# Fitting an antibody around a glutamate on a PilZ protein

A glutamate on one strand of the target, a PilZ domain-containing protein from Pontibacillus, lay where the starting antibody's first and third heavy-chain loops met. Glutamate offers a binder both a charged tip that accepts hydrogen bonds and a short carbon stem to lean against. Every structure and verdict here came from computation, with no affinity measured.

Target sequence: MYYKRNEPFRYTFGTPISGVIQKAESEKEPHTYEAKILDLSQHGAKIEVVHTEKWDSDTPVLIQFTLLEEEFVANGIVKWHKLLGSTHLYGLDLETSEEWRKSLINTLKQVARNNL

Starting antibody Fv: VH: QVQLQQSDAELVKPGASVKISCKASGYTRTPLSAHWAKQKPEQGLEWIGYINLYLPVEKYNEKFKGKATLTADKSSSTAYMQLNSLTSEDSAVYFCKRIPKKHWGQGTTLTVSS VL: DIQMTQSPASLSVSVGETVTITCRASENINKKIAWYQQKQGKSPQLLVYAASILADGVPSRFSGSGSGTQYSLKINSLQSEDFGSYYCQHSIIFLLTFGGGTRLEIK

Folding the sequences together gives this model.
């Protein structure tokens, strides 16, 4: 029994990891927010942000996070948004290079191996 | 190979300013951020602040606001810390720490003496 | 902010003994803790990260454990090269908090 070759590796964290996020390519100096990253894949992220802004679909963003011993930064686009009380939940599509994706997958495998 | 190189030890007079550097080299993926810490002789480590080289994010320990100013040069992967209005209480070893591999620089000894 | 309380502050032990150093966090830190060894005059060296993951090249006599607010570094069969200072460190992307340190002296 084996998995399909083209299914994305997606990891849901038991405890969200910390990151920072802002709107990309803004005419104003964008505010940088703390983000909690709930899950990650090679091309996407699900995050929580507590802020007074509301980012609609297609809002360009820049996100950075640290996972174990590695730092990651990526441009992305908001794909969907939900408001849960005072917390904004965003689904992001990430623009990533092949090297970025290899590093992320290797790191996520280590996270999974250690139940983190 | 991978290195975090800090600038050389400094001997300075009270009231002066100093700028300490921390250059990353040899990384496959250039470090995106730096932390700075202070350690007086025979004492523990004290966090000074954080700077991001890609995003306009700086965070300071409240104790060091006004004392330390963090800057960076993304193109050379170099983080800088400027310490102002130096007194003998600023005499310490200062470390930079870059997040990939949790690497520490070798430390920069600052001596503030009349 | 989160405080890290490290104990003991110092410890004298013989080679071959087992040592445990503890850190208590003021709130749940979800295993976001690292342990460092620092020899006099040197920079800190990573031993353990993510509470229990041993860094590359670190001898297996070192181990980390814990969850929630309580964490430990254990050194089995202590060797003479293990003397020095030990620090726990909690971190998030833009904030570090250090424990007060433990000076380990070998008799």
């Amino acid at each position: 029994m084996y998995y399909k070759r083209n299914e994305p590796f997606r990891y849901t964290f038991g405890t969200p990891i910390s990151g920072v996020i802002q709107k990309a390519e803004s005419e104003k100096e964008p505010h940088t927010y703390e983000a909690k990253i709930l899950d990650l894949s090679q091309h996407g992220a699900k995050i929580e942000v507590v802020h007074t802004e509301k980012w609609d679909s297609d809002t360009p963003v820049l996100i950075q996070f640290t996972l174990l011993e590695e730092e990651f930064v990526a441009n992305g686009i908001v794909k969907w948004h939900k408001l849960l009380g005072s917390t904004h939940l965003y689904g992001l599509d990430l623009e990533t290079s092949e090297e970025w994706r290899k590093s992320l997958i290797n790191t996520l495998k280590q996270v999974a191996r250690n139940n983190l | 190979q991978v290195q975090l190189q800090q600038s050389d030890a400094e001997l300075v007079k009270p009231g002066a300013s100093v700028k300490i550097s921390c250059k990353a080299s040899g990384y496959t993926r250039t470090p995106l951020s730096a932390h700075w810490a202070k350690q007086k002789p025979e004492q523990g480590l004290e966090w000074i602040g954080y700077i991001n080289l890609y995003l306009p994010v700086e965070k300071y320990n409240e104790k060091f606001k006004g004392k330390a100013t963090l800057t960076a040069d993304k193109s050379s992967s170099t983080a800088y810390m400027q310490l102002n209005s130096l007194t003998s209480e600023d005499s310490a070893v200062y470390f930079c720490k870059r997040i990939p591999k949790k690497h520490w620089g070798q430390g920069t000894t600052l001596t503030v003496s009349s | 902010d989160i405080q890290m309380t490290q104990s003991p502050a110092s410890l004298s032990v013989s080679v071959g003994e087992t040592v445990t150093i503890t850190c208590r966090a003021s709130e749940n830190i979800n295993k976001k803790i690292a342990w460092y060894q620092q020899k006099q005059g040197k920079s800190p060296q990573l031993l353990v990260y993510a509470a229990s993951i041993l860094a590359d090249g670190v001898p297996s006599r070192f181990s980390g454990s814990g969850s929630g607010t309580q964490y430990s570094l254990k050194i089995n069969s202590l060797q003479s090269e293990d003397f020095g200072s030990y620090y726990c460190q909690h971190s998030i992307i833009f904030l570090l908090t250090f424990g007060g340190g433990t000076r380990l002296e070998i008799k």

Numbering runs sequentially along each chain, without a standard antibody scheme. Each round mutated the baseline, meaning the best design up to that point.

## CDR-H1 and the acidic patch

Round 1 combined heavy-chain Leu32Ile + light-chain Tyr49Ser, and the prediction was a probable loss in affinity. Leu32, in CDR-H1, had rested against target Gln64, Glu71 and Val73, with a backbone hydrogen bond to Glu71. Framework residue Tyr49 had covered target Leu68 and Glu69 and hydrogen-bonded to Gln110. Serine could hardly fill that space, but the variant could not be placed reliably, and neither mutation can be blamed alone.

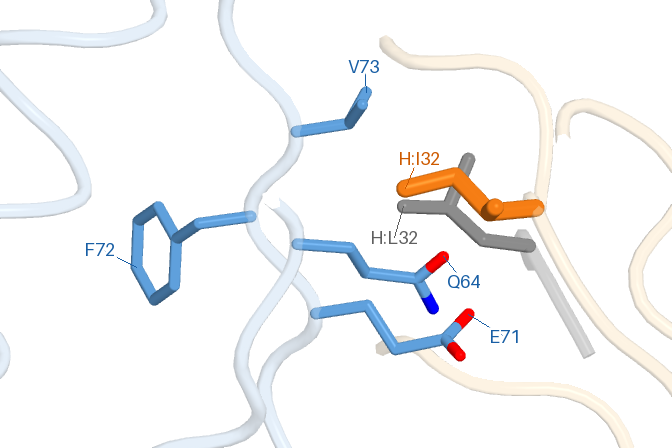
Heavy-chain Leu32Ile, with the old side chain in gray, the new one in orange, and target Gln64, Glu71, Phe72 and Val73 in blue. Dashes in these pictures mark polar contacts in a single prediction; the description keeps to bonds found in a majority of the models.

With heavy-chain Arg29Met in round 2, engagement with the target was expected to suffer. This CDR-H1 arginine had formed a salt bridge with target Glu70 and hydrogen bonds to Ser103 and the Glu71 backbone. Uncharged methionine cannot reproduce those bonds, a plausible explanation, although its own position was uncertain.

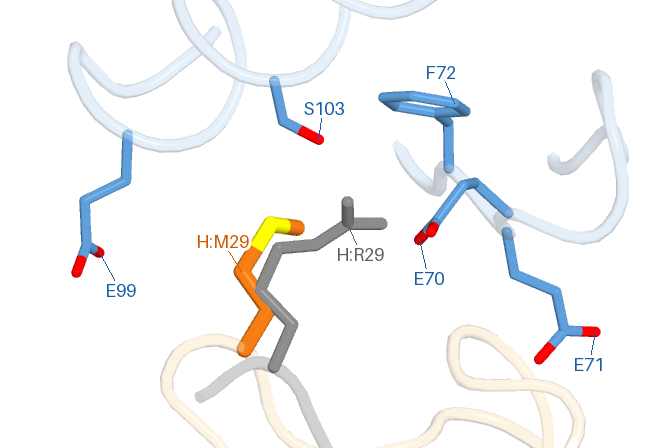
Heavy-chain Arg29Met near target Glu70, Glu71, Glu99 and Ser103.

The heavy-chain Ser33Thr variant of round 3 made a large gain in predicted affinity. Serine had already hydrogen-bonded to target Glu71. Threonine kept that bond, added another through the backbone and nestled against the glutamate, suggesting that its extra methyl group improved the fit while its hydroxyl stayed useful. Although light-chain contacts with target Thr15 and Phe65 dropped away, this became the baseline.

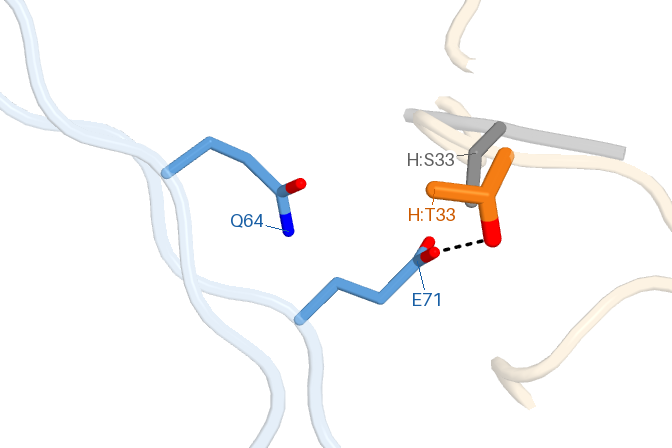
Heavy-chain Ser33Thr beside target Gln64 and Glu71.

## CDR-H2, CDR-H3 and the target's strands

In round 4, heavy-chain Tyr54Lys was compared with the new baseline, and its modelled binding was judged worse. The CDR-H2 tyrosine had spanned target Leu62 and Val73, whereas lysine reached only Val73. A broad ring probably suited this nonpolar patch better than a thin, charged chain.

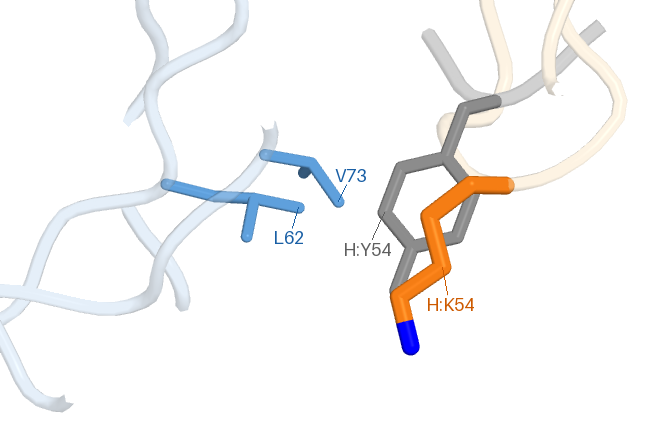
Heavy-chain Tyr54Lys with target Leu62 and Val73.

The computed verdict on round 5, heavy-chain Pro100Gly, was a likely drop in affinity. The CDR-H3 proline had pressed against target Glu71, while glycine merely grazed Glu69. Heavy-chain Thr33 also lost its backbone bond to Glu71, so removing the rigid ring may have loosened the surrounding fit.

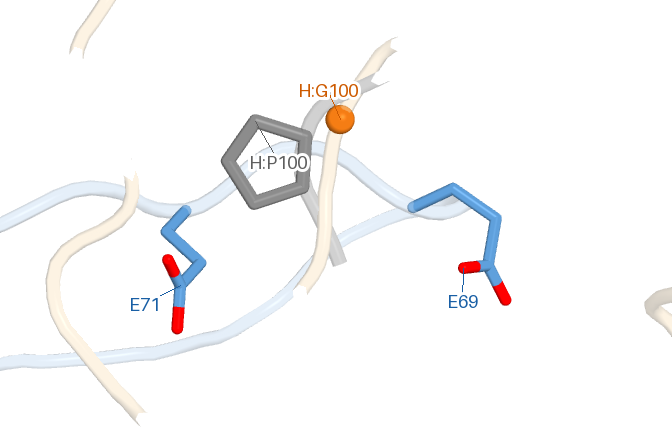
Heavy-chain Pro100Gly with target Glu69 and Glu71.

When the antibody took on heavy-chain Pro56Arg in round 6, its engagement was predicted to be severely impaired. The CDR-H2 proline had only brushed target Gln22 and Thr32, and arginine found no lasting partner. Packing against target Gln64, Glu71 and Leu116 was lost elsewhere, hinting that proline mattered by shaping the loop.

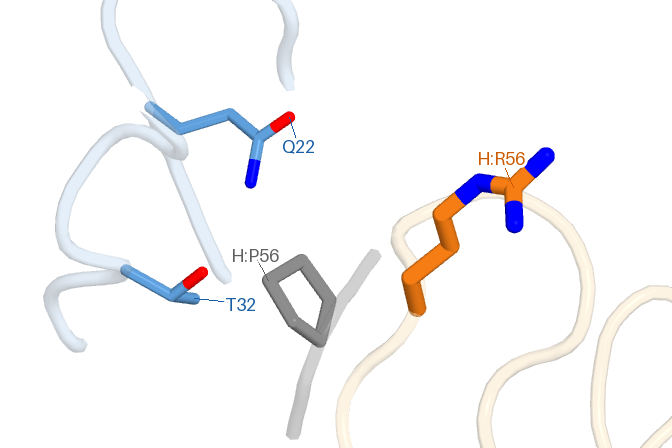
Heavy-chain Pro56Arg near target Gln22 and Thr32.

Round 7's variant, heavy-chain Tyr54Val + light-chain Lys31Leu, lost a great deal of predicted affinity. Valine scarcely reached target Leu62 and Val73, where the ring had lain. In CDR-L1, leucine kept lysine's contact with target Leu116, though light-chain Ala50 lost its own. The result fit a preference for a ring at heavy-chain position 54, but the light-chain mutation may have contributed.

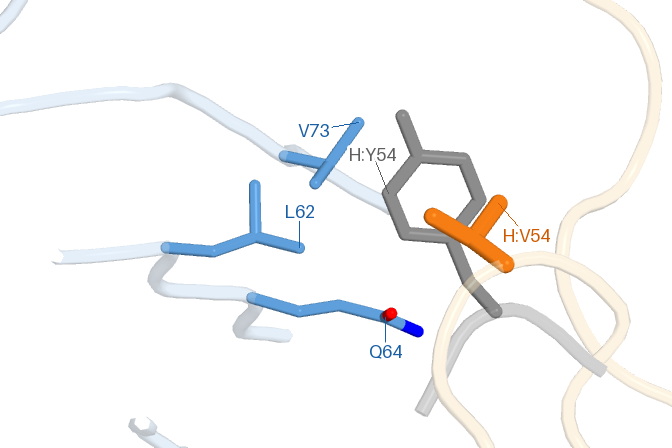
Heavy-chain Tyr54Val with target Leu62, Gln64 and Val73.

Round 8 set heavy-chain Pro56Arg + Pro100Gly against the baseline, and computed binding came out worse. Arginine only skimmed target Pro30, and glycine again gave up the packing on Glu71. The penalty was milder than for Pro56Arg alone, which the contacts did not clearly explain.

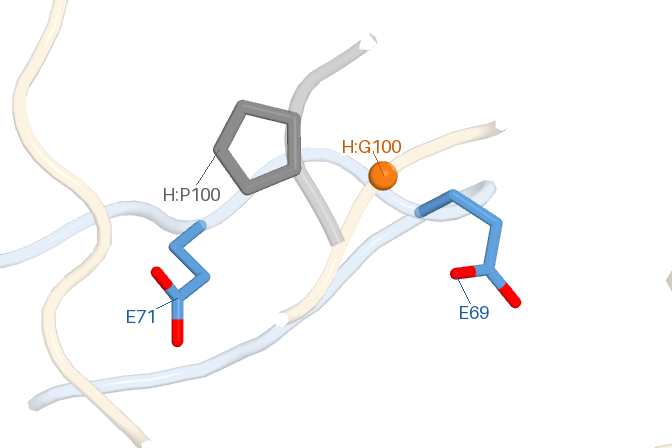
Heavy-chain Pro100Gly alongside target Glu69 and Glu71.

## The centre of the site and its flanks

For round 9, heavy-chain Leu32Val + Thr33Ser + Pro56Ser + light-chain Lys32Tyr, the forecast was a steep loss in affinity. The shorter valine no longer reached target Gln64, and Ser33 kept only the side-chain bond to Glu71. Ser56 had no stable contact, while the light-chain tyrosine traded a faint touch on target Pro16 for one on Ile17. Undoing round 3 probably hurt, though its share is unknown.

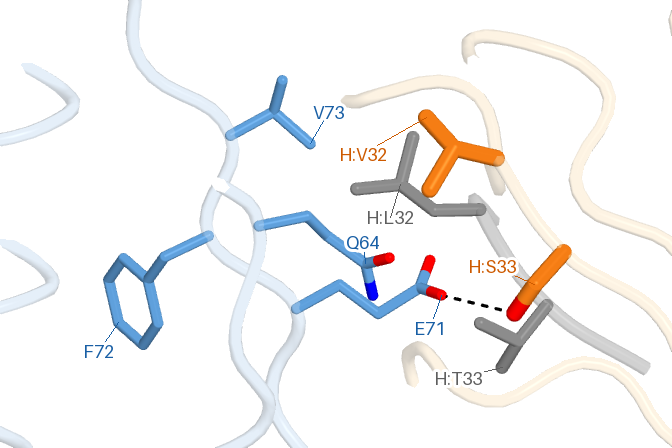
Heavy-chain Leu32Val + Thr33Ser with target Gln64, Glu71, Phe72 and Val73.

With heavy-chain Val57Tyr + Lys59Arg + Ile99Thr + Pro100Gly in round 10, engagement was expected to improve. In CDR-H2, Tyr57 kept valine's contacts with target Val20 and Thr32 and extended to hydrogen-bond with Glu34, while Arg59 preserved the salt bridge to that glutamate. In CDR-H3, Thr99 exchanged isoleucine's packing on target Thr66 and Glu69 for a hydrogen bond to Glu71, and Gly100 hardly touched the target. The backbone of heavy-chain Pro56 also gained a bond to target Thr32.

All four mutations entered the baseline, including a glycine that had been unfavorable alone. The new polar contacts may have outweighed its cost, or its new neighbor may have changed that cost.

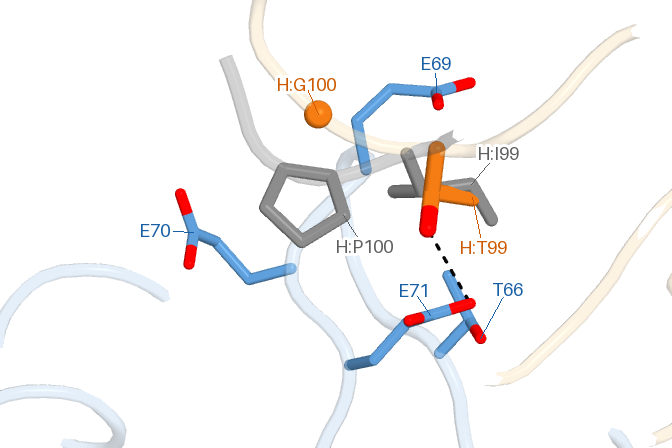
Heavy-chain Ile99Thr + Pro100Gly with target Thr66, Glu69, Glu70 and Glu71.

In round 11, the heavy-chain Thr33Met + Leu55Phe + Gly100Tyr + light-chain Ile93Leu variant fell sharply in predicted affinity. Thr33 had bonded to target Glu71, Leu55 had sat among target Val20, Ile21, Gln22, Thr32 and Leu62, and Ile93 had touched target Ser18. A missing hydroxyl and crowding by larger side chains are possible causes, but no trustworthy structure emerged to check them.

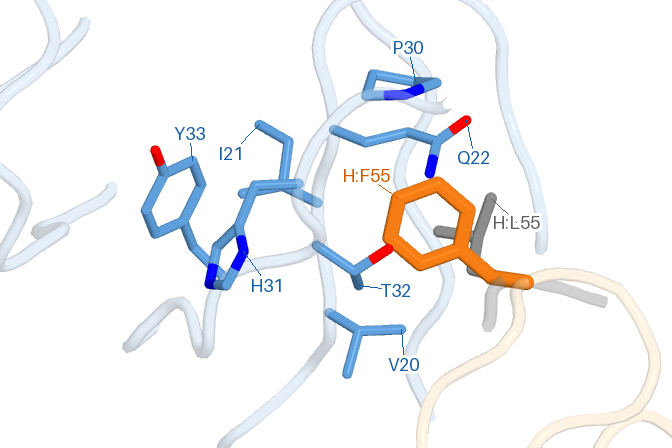
Heavy-chain Leu55Phe, overlaid on the earlier design's pose, among target Val20, Ile21, Gln22 and Thr32.

## Around target Val20 and Glu34

Heavy-chain Tyr57Leu, in round 12, was judged a weaker binder than the baseline in the model. Leucine made only glancing contact with target Val20 and gave up Thr32 and Glu34, and the backbone bond from heavy-chain Pro56 disappeared too. Tyrosine's reach and polar tip apparently suited this partly polar surface.

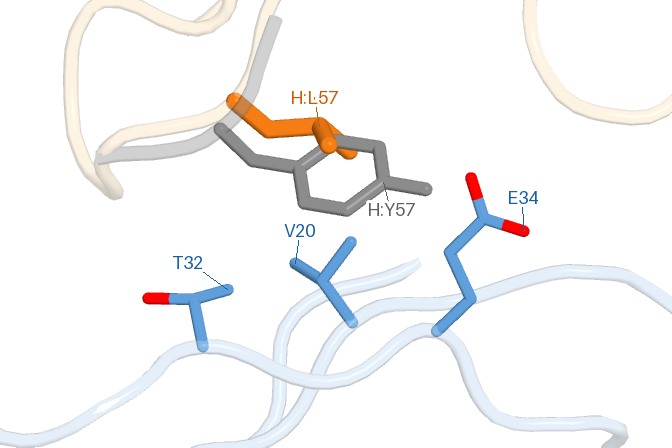
Heavy-chain Tyr57Leu with target Val20, Thr32 and Glu34.

The prediction for round 13, heavy-chain Asn52Tyr, pointed to a large loss in affinity. The CDR-H2 asparagine had hydrogen-bonded to target Gln64, whereas tyrosine lay against Gln64 and Val20. Additional contacts appeared nearby, yet they seemingly could not replace a small, well-placed amide.

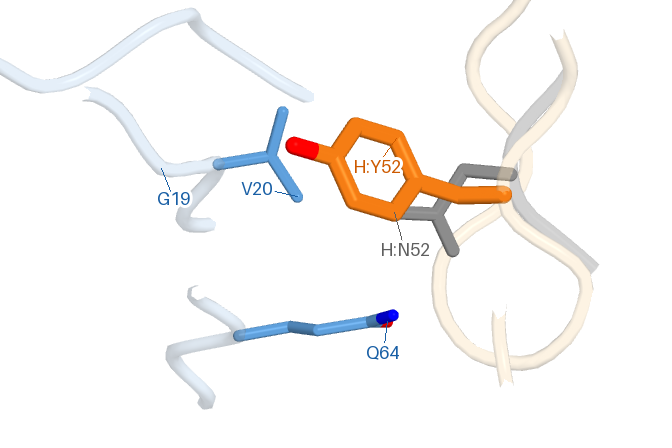
Heavy-chain Asn52Tyr with target Gly19, Val20 and Gln64.

On taking heavy-chain Arg59Lys + light-chain Ile93Leu in round 14, the antibody was predicted to engage its target better. The restored lysine kept the salt bridge with target Glu34. In CDR-L3, leucine leaned on target Lys36 where isoleucine had met Ser18, and light-chain Tyr49 regained target Leu68. Leucine's different branching may have helped, but neither mutation was tested alone. Both joined the baseline.

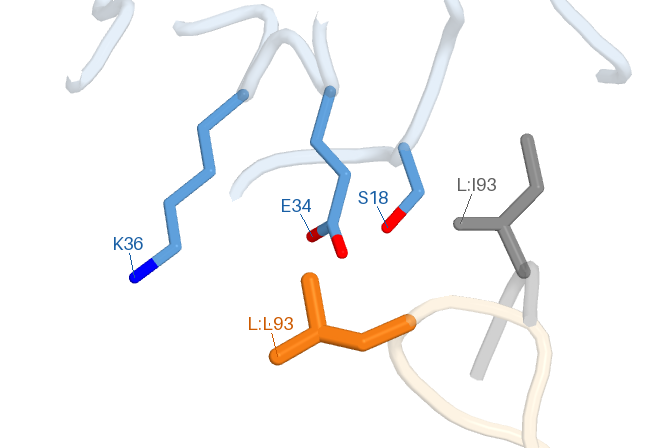
Light-chain Ile93Leu, with the old binder overlaid on the new pose, near target Ser18, Glu34 and Lys36.

Round 15 tried heavy-chain Pro56Arg on this baseline, and the variant lost predicted affinity. Proline's backbone bond to target Thr32 gave way to a marginal contact. Heavy-chain Leu55 picked up a bond to Thr32 but left target Ile21, and heavy-chain Tyr54 left Gln64, again suggesting an altered loop shape.

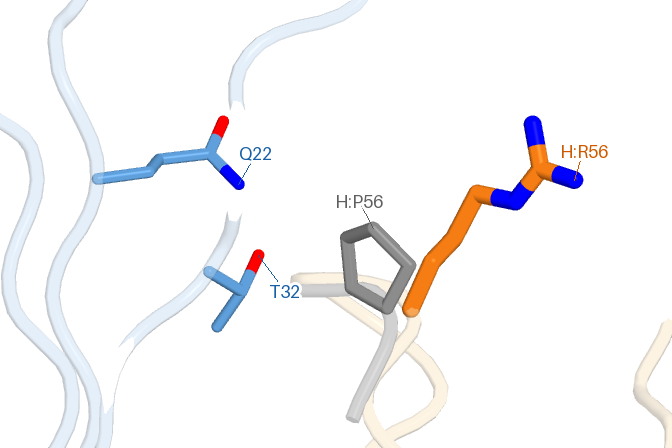
Heavy-chain Pro56Arg beside target Gln22 and Thr32.

## The whole interface

The best design came from round 14 and was predicted to bind far better than the starting antibody. It carried heavy-chain Ser33Thr + Val57Tyr + Ile99Thr + Pro100Gly + light-chain Ile93Leu.

Final sequence: VH: QVQLQQSDAELVKPGASVKISCKASGYTRTPLTAHWAKQKPEQGLEWIGYINLYLPYEKYNEKFKGKATLTADKSSSTAYMQLNSLTSEDSAVYFCKRTGKKHWGQGTTLTVSS VL: DIQMTQSPASLSVSVGETVTITCRASENINKKIAWYQQKQGKSPQLLVYAASILADGVPSRFSGSGSGTQYSLKINSLQSEDFGSYYCQHSILFLLTFGGGTRLEIK

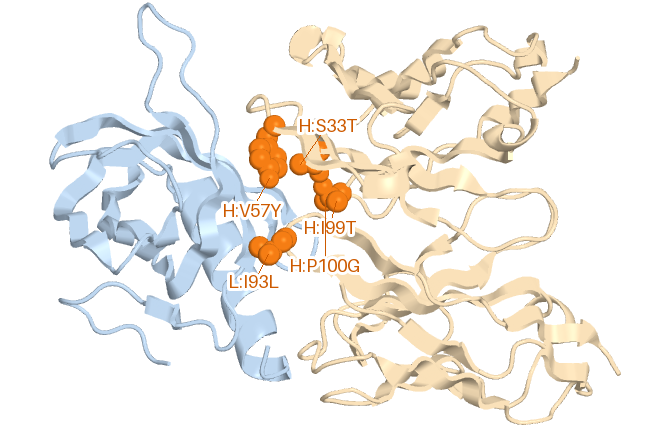
The final complex, with the target in pale blue, the antibody in pale orange and side chains that differ from the start as orange spheres.

The predictions favored small hydroxyl-bearing side chains around target Glu71. Threonine at heavy-chain position 33 had the clearest support, while Thr99 succeeded only within a group. Nearby, they favored keeping heavy-chain Leu32 and the positive charge of Arg29, which ended up paired with target Glu99.

Across the strands, the preferred heavy chain offered a small amide at 52 for target Gln64, an aromatic ring at 54 for Val73, leucine at 55 and proline at 56. Tyrosine at 57 and a positive charge at 59 met target Glu34, while light-chain Leu93 and Phe94 covered the adjoining surface.

The predictions argued against bulk at heavy-chain position 52, removing the rings at 54 or 57, and arginine at 56. Glycine at heavy-chain position 100 was favored only in the company of the other round 10 mutations.